Designing a minibinder for a GIY-YIG domain-containing protein

The target is a GIY-YIG domain-containing protein with this sequence: MVEKFTNWVQWEDRNSLVGIKYPGIYCIAVSSKPLNTFDFIPELEYIGMTNSKSGLRSRLNQFDDTIKKKRTNHGGADRFLYAYQNYDEVKSNIYVAIRPFECNIKNPLPKDLRIMGEVAKCEYDCWAIYIEKNGKYPKFNDMSNAPKFSKSK

The starting binder is: SEEELEEELLDELEEFIAASEEMSPEEAEREFFGLLREIARRVPGNPELFEFVRDAGILMLMIEMERRRLQ

This is the structural model for those sequences.
């Protein structure tokens, strides 16, 4: 499982990840120490997935655009410079790793649809592995407090 | 419109994150999941919109918690 993931990179370097144009799993970690080799470490705080036609790149870039837009809207000119310094320093502690699934999501053949189903299964497998290693869900995947959409499916 | 609803939901999450400054980290996380539960009830039948808003909000909260830890 872990061998199918990229190494950890800082959030600002996310677009360098091999396979980022495909659907797949993304893992987010928070660490003040440098991270490199991927594993289901305690610093991993969220496991997410996308099967969207635009893939992992577009999803992660949409998150980044949303966050930048909201922070800019709350800062004035003098606060804007301060907010950017703190945001950049904080982002250096945010790491991302992905597990891409090569398939044609724009014009899927039956084999591509099966691969997209594997993405959904992989999300559950990642939760299971994380729990086996750490004794609990990742901090932001705790299903006991999560919206019921996961439970009702 | 769906774009207007998305913006409203993201604004609500941002307002929560600002208000959470007065909370402990554990309290903020608990209350944040409570808010997501409420949002899920308001967007039934649109899992794609909810999933985007949820994940964007989670990332916003992660960044804010790390910012507070570093101060």
């Amino acid at each position: 499982m872990v061998e199918k993931f990229t190494n950890w990179v800082q959030w600002e370097d996310r677009n360098s990840l091999v396979g980022i144009k495909y659907p797949g799993i993304y893992c987010i970690a928070v660490s003040s120490k440098p991270l490199n080799t991927f594993d289901f470490i305690p610093e991993l705080e969220y496991i997410g997935m996308t099967n969207s036609k635009s893939g992992l790149r577009s999803r992660l870039n949409q998150f980044d655009d949303t966050i930048k837009k909201k922070r800019t809207n709350h800062g004035g000119a003098d606060r804007f410079l301060y907010a950017y310094q703190n945001y950049d320093e904080v982002k250096s502690n945010i790491y991302v790793a992905i597990r891409p699934f090569e398939c044609n999501i724009k014009n899927p053949l039956p084999k591509d649809l099966r691969i997209m189903g594997e993405v959904a299964k992989c999300e559950y497998d990642c939760w299971a592995i994380y729990i086996e290693k750490n004794g609990k869900y990742p901090k932001f995947n705790d299903m006991s407090n999560a919206p019921k959409f996961s439970k009702s499916k | 419109s769906e774009e207007e609803l998305e913006e409203e939901l993201l604004d609500e999450l941002e307002e929560f994150i600002a208000a959470s400054e007065e909370m402990s980290p554990e309290e903020a996380e608990r209350e944040f999941f409570g808010l997501l539960r409420e949002i899920a009830r308001r967007v039934p039948g649109n899992p794609e919109l909810f999933e985007f808003v949820r994940d964007a909000g989670i990332l916003m909260l992660m960044i804010e918690m790390e910012r507070r830890r570093l101060q």

All structures and binding effects here are predictions from modelled interfaces, not measurements.

How does changing the binder's glutamate 66 to aspartate and leucine 70 to isoleucine affect affinity? Predicted affinity falls sharply. In the starting design, both residues, on helix 3, lie against the target's Val90, and Glu66 also touches Val30 and hydrogen-bonds to Asn93. Shorter aspartate may not reach as far, but the variant has no reliable placement, so the cause is uncertain.

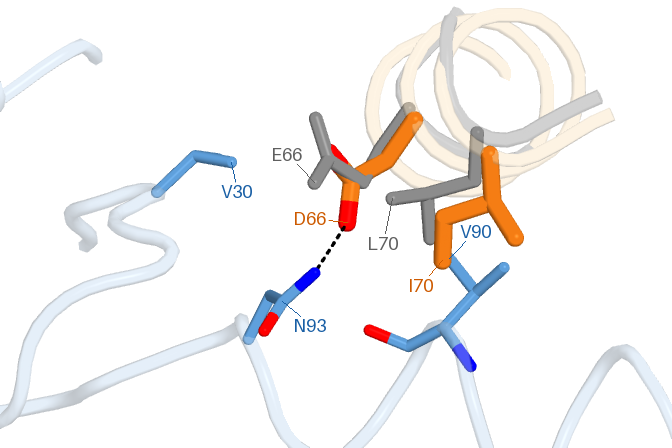
Glutamate 66 to aspartate and leucine 70 to isoleucine near the target's Val30, Val90 and Asn93, with old side chains gray, new ones orange and target residues blue. Dashes in these pictures mark polar contacts in a single prediction; a bond that most other predictions lack is treated as absent in the text.

Does changing the binder's arginine 37 to glutamate and leucine 59 to phenylalanine favour binding? It favours predicted binding. Position 37, on helix 2, loses its hydrogen bond to the backbone of the target's Asn145. On helix 3, Phe59 keeps leucine's contacts with the target's Trp11, Phe63 and Ile67 and adds Tyr87. A ring plausibly fills this aromatic pocket better, though the binder also shifts and neither change is tested alone. Both enter the working design.

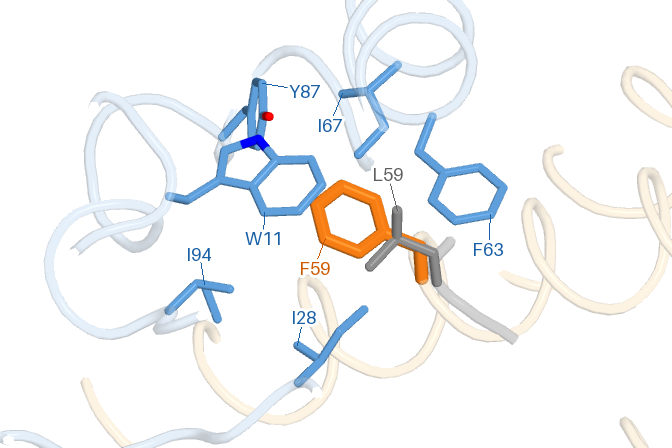
Leucine 59 to phenylalanine among the target's Trp11, Phe63, Ile67 and Tyr87.

Does changing the binder's leucine 10 to alanine and methionine 62 to phenylalanine help or harm? It greatly harms predicted binding, leaving no dependable arrangement of the complex. Leu10, on helix 1, had rested on the target's Thr66, and Met62, on helix 3, on Ile28, Val30, Glu45 and Phe140. Alanine may leave a gap, or the rigid ring may crowd a site that accommodates flexible methionine.

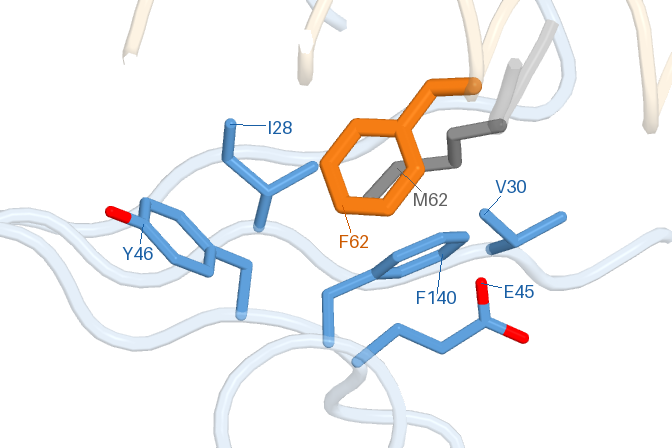
Methionine 62 to phenylalanine beside the target's Ile28, Val30, Glu45 and Phe140.

Does changing the binder's aspartate 55 to asparagine and leucine 61 to glutamate loosen its hold? Yes, the predicted hold is much weaker. Asp55, on helix 3, hydrogen-bonds to the target's Tyr26 and Tyr46, whereas Asn55 only grazes them as the binder shifts. Glu61 still meets the target's Phe140, but puts a charge against a nonpolar ring. Either could be costly.

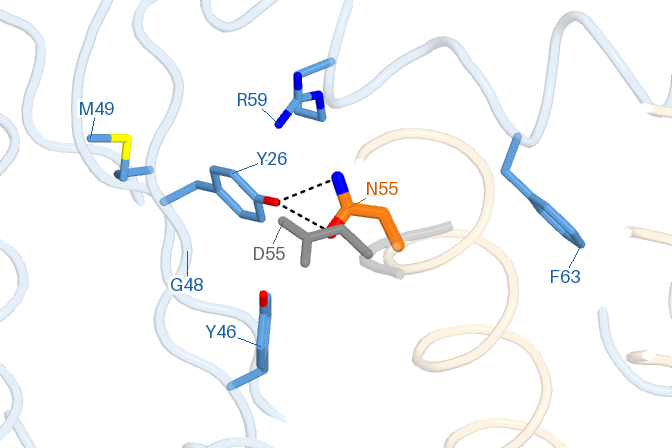
Aspartate 55 to asparagine near the target's Tyr26, Tyr46, Arg59 and Phe63.

What do glutamate 21 to tyrosine and alanine 56 to glycine in the binder do to affinity? Predicted affinity decreases. Position 21, on helix 1, loses its hydrogen bond to the target's Tyr82, and position 56 almost loses touch with the target's Phe63. Glycine removes the contacting methyl group and may also loosen helix 3.

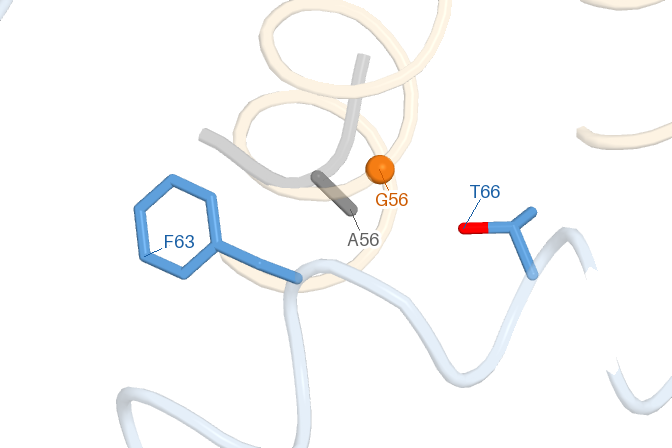
Alanine 56 to glycine near the target's Phe63 and Thr66.

Do leucine 61 to asparagine and glutamate 66 to isoleucine in the binder favour binding? They strongly disfavour predicted binding. Ile66 gains the target's Ile94 but cannot hydrogen-bond to Asn93. Asn61 stays against the target's Phe140 in a shifted complex. Both polar replacements at 61 accompany large losses, suggesting that this ring prefers a hydrophobic neighbour.

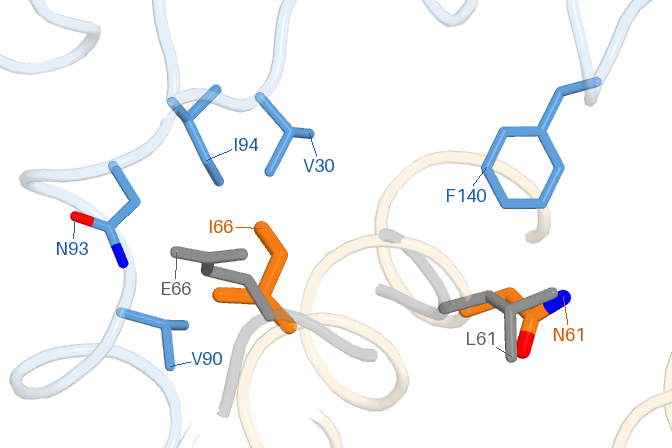
Glutamate 66 to isoleucine and leucine 61 to asparagine, with the target's Val30, Val90, Asn93, Ile94 and Phe140.

Do glutamate 14 to lysine and glutamate 66 to leucine help or harm the binder? Neither, really, in the prediction. On helix 1, position 14 trades contact with the target's Leu81 for hydrogen bonds to the backbone of Thr66 and Lys69. Leu66 loses the bond to the target's Asn93 but reaches Ile94. That bond thus seems dispensable, although gains and losses may cancel. The working design stays as it is.

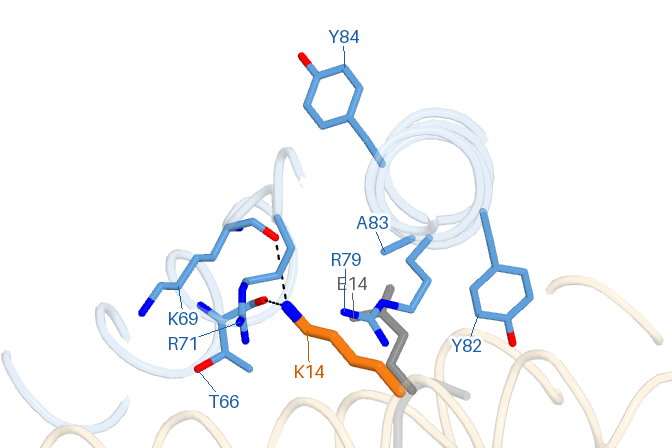
Glutamate 14 to lysine near the target's Thr66, Lys69 and Arg71.

Does changing the binder's aspartate 11 to asparagine and phenylalanine 59 to histidine weaken its hold? Yes, the predicted hold drops steeply. Neutral Asn11, on helix 1, gives up a salt bridge to the target's Arg71. His59 retains the target's Trp11 but loses Phe63, Ile67 and Tyr87, probably because a smaller, polar ring suits this greasy pocket poorly.

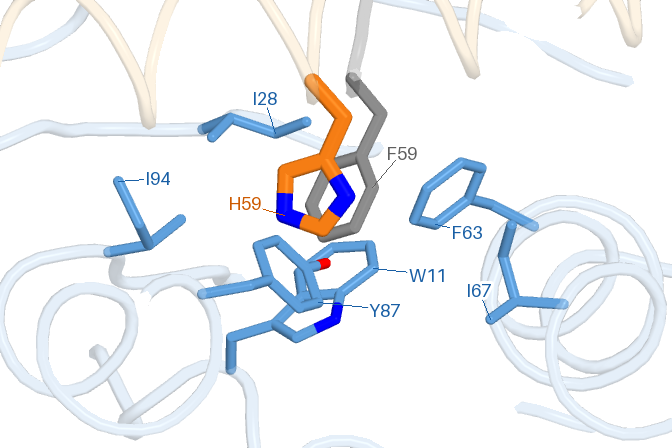
Phenylalanine 59 to histidine among the target's Trp11, Phe63, Ile67 and Tyr87.

How do methionine 62 to isoleucine and leucine 70 to methionine in the binder affect affinity? Predicted affinity increases. Ile62 keeps the target's Ile28 and Phe140 while giving up Val30 and Glu45. The longer Met70 keeps the target's Val90 and extends to Glu89. A compact hydrophobic fit at 62, extra reach at 70, or both may explain the gain. Both changes join the working design.

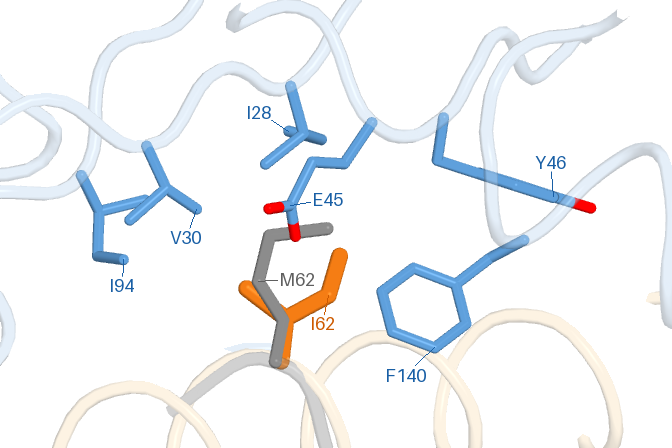
Methionine 62 to isoleucine beside the target's Ile28, Val30, Glu45 and Phe140.

Does changing the binder's isoleucine 62 to valine and arginine 69 to lysine favour binding? It disfavours predicted binding. Valine, one carbon smaller, keeps the target's Phe140 but no longer reaches Ile28. Position 69, near the end of helix 3, only brushes the target with either side chain, so underfilling at 62 seems the likelier cause.

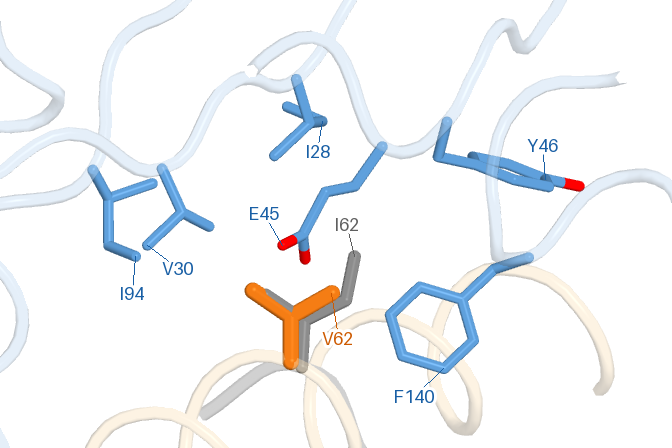
Isoleucine 62 to valine near the target's Ile28 and Phe140.

Do glutamate 7 to aspartate and methionine 60 to glutamate help or harm the binder? They badly harm predicted binding, and no convincing complex emerges. Glu7, on helix 1, had formed salt bridges with the target's Lys69 and Arg71, while Met60, on helix 3, lay against Ile67. Aspartate may fall short of its partners, and burying glutamate beside isoleucine could be expensive.

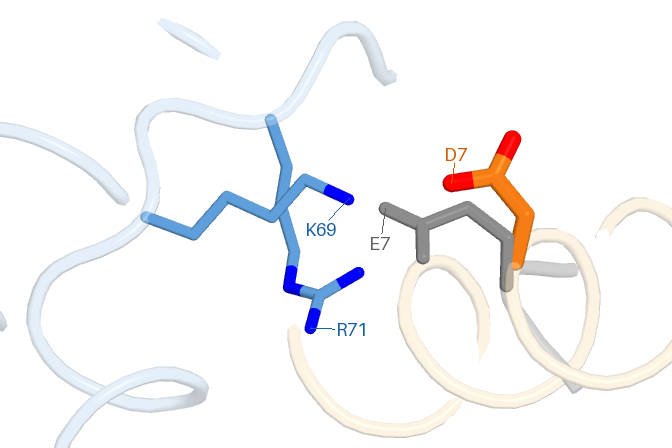
Glutamate 7 to aspartate near the target's Lys69 and Arg71, with the variant laid onto the earlier design's pose.

Does changing the binder's aspartate 55 to asparagine and arginine 67 to tyrosine reduce its hold? Yes, the predicted hold is reduced. Asn55 keeps the hydrogen bond to the target's Tyr46 but loses Tyr26. Tyr67, on helix 3, adds the target's Ala83 to arginine's contacts with Tyr82, Asn86 and Val90. The binder shifts, complicating matters, but both trials with Asn55 suggest that the target's tyrosine hydroxyls prefer a carboxylate.

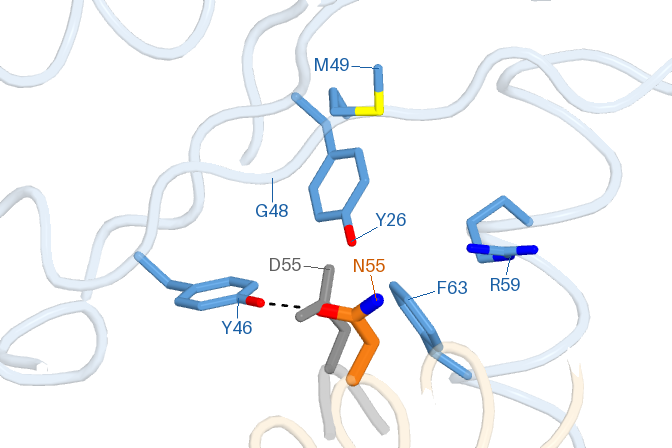
Aspartate 55 to asparagine beside the target's Tyr26, Tyr46 and Phe63.

What do glutamate 7 to proline and methionine 60 to arginine in the binder do to affinity? Predicted affinity plunges. Pro7 loses the salt bridges to the target's Lys69 and Arg71 and may distort helix 1. Arg60 still touches the target's Ile67. Either charge at 60 has now accompanied a large loss, consistent with a need for a nonpolar side chain.

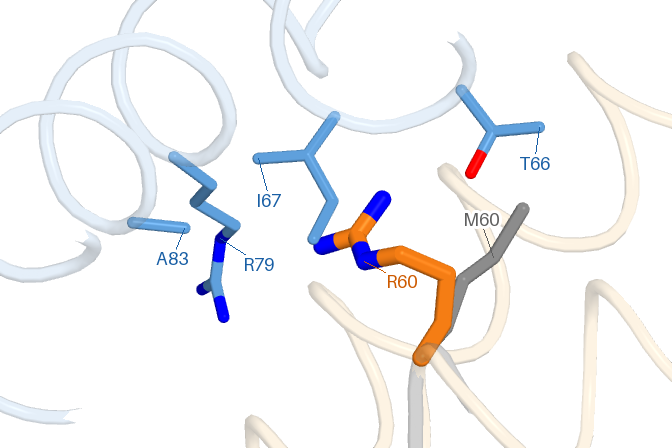
Methionine 60 to arginine near the target's Thr66, Ile67, Arg79 and Ala83.

Do phenylalanine 33 to tryptophan and phenylalanine 52 to tyrosine in the binder favour binding? They disfavour predicted binding. Trp33, on helix 2, keeps the target's Phe140 and Met143 and exchanges Ser144 for Asn145 and Ala146. Tyr52, on helix 3, keeps the target's Gln62 and Phe63 but loses Arg59. The larger side chains may displace the binder, since helix 1 also loses contacts.

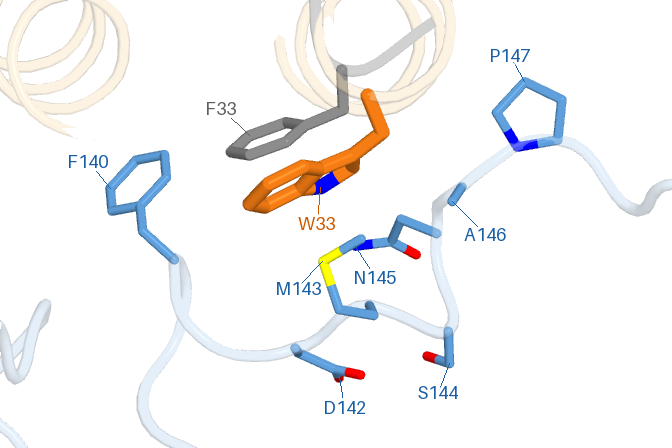
Phenylalanine 33 to tryptophan beside the target's Phe140, Met143, Ser144, Asn145 and Ala146.

Does changing the binder's isoleucine 63 to threonine and glutamate 64 to tyrosine help or harm? It harms predicted binding. On helix 3, Thr63 swaps the target's Val90 for Ile67 and brings a hydroxyl into hydrophobic surroundings by Tyr87 and Ile94. Tyr64 touches the target's Ala83 and Tyr84 but forfeits glutamate's hydrogen bond to Tyr82. The new contacts apparently fail to compensate.

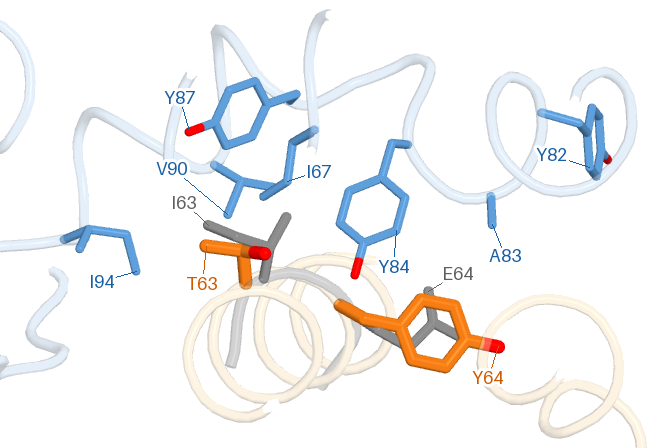
Isoleucine 63 to threonine and glutamate 64 to tyrosine, with the target's Ile67, Tyr82, Tyr84, Tyr87, Val90 and Ile94.

Do phenylalanine 59 to leucine and glutamate 66 to alanine loosen the binder's hold? Yes, the predicted hold weakens. Restoring Leu59 loses the target's Tyr87, while Ala66 keeps only Val90, losing Val30 and Asn93. Both leave less side chain against the target, which plausibly explains the decline.

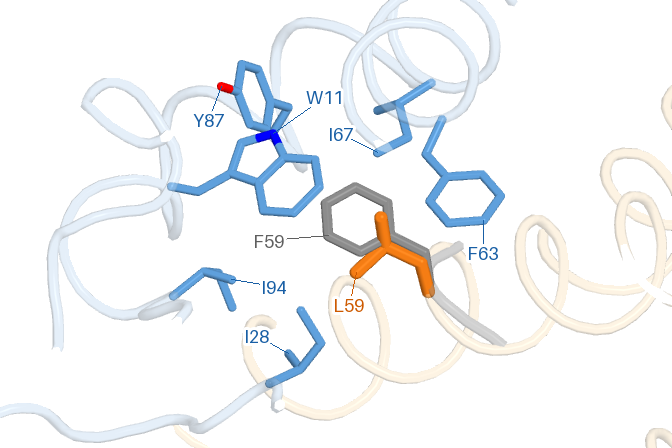
Phenylalanine 59 to leucine among the target's Trp11, Phe63, Ile67 and Tyr87.

How does changing the binder's glutamate 7 to aspartate and glutamate 15 to arginine affect affinity? There is no discernible predicted effect. Asp7 loses the salt bridges to the target's Lys69 and Arg71, and position 15, on helix 1, loses only a faint touch with His74. Those bridges therefore look expendable, pointing to glutamate at 60 as the likelier cause of the earlier collapse with Asp7. Neither change is kept.

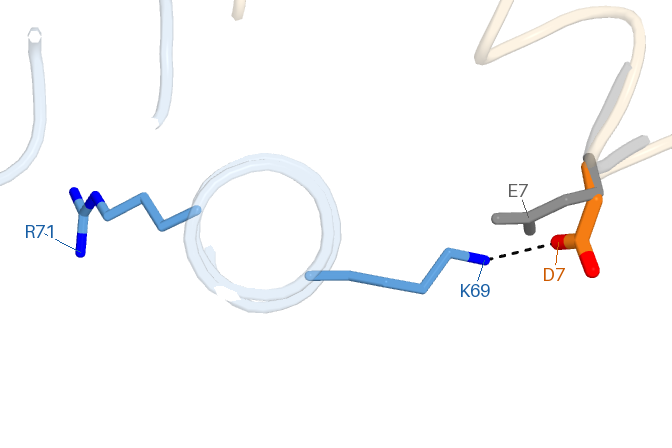
Glutamate 7 to aspartate near the target's Lys69 and Arg71.

The best design carries arginine 37 to glutamate, leucine 59 to phenylalanine, methionine 62 to isoleucine and leucine 70 to methionine. It is predicted to bind far better than the start, through a confidently modelled interface.

Its sequence is: SEEELEEELLDELEEFIAASEEMSPEEAEREFFGLLEEIARRVPGNPELFEFVRDAGIFMLIIEMERRRMQ

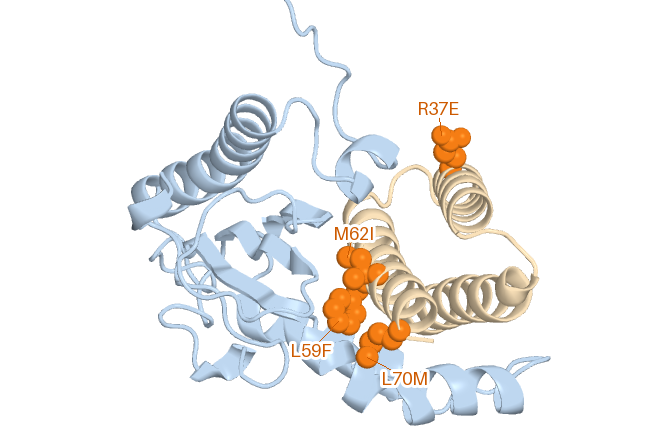
The final complex, with the target pale blue, the binder pale orange and side chains that differ from the start as orange spheres.

Although the paired changes leave individual credit uncertain, the predictions favour a closely fitted hydrophobic face on the binder's helix 3. They favour phenylalanine at binder position 59 for the target's Trp11, Phe63, Ile67 and Tyr87, and isoleucine at 62 for Ile28 and Phe140. Nonpolar binder residues at 60, 61 and 63 suit the target's Ile67, Phe140 and Ile94 respectively, and methionine at 70 suits Glu89 and Val90. The binder's Asp55 pairs with the target's Tyr26 and Tyr46, position 66 appears to accept glutamate or leucine, and phenylalanines at 33 and 52 flank the core. Helix 1 appears more forgiving at 7, 14 and 15.

The predictions argue against charge at binder positions 60 and 61, polar side chains at 59, 61 and 63, asparagine at 55, smaller residues at 56, 62 and 66, and extra bulk at 33, 52 and 62.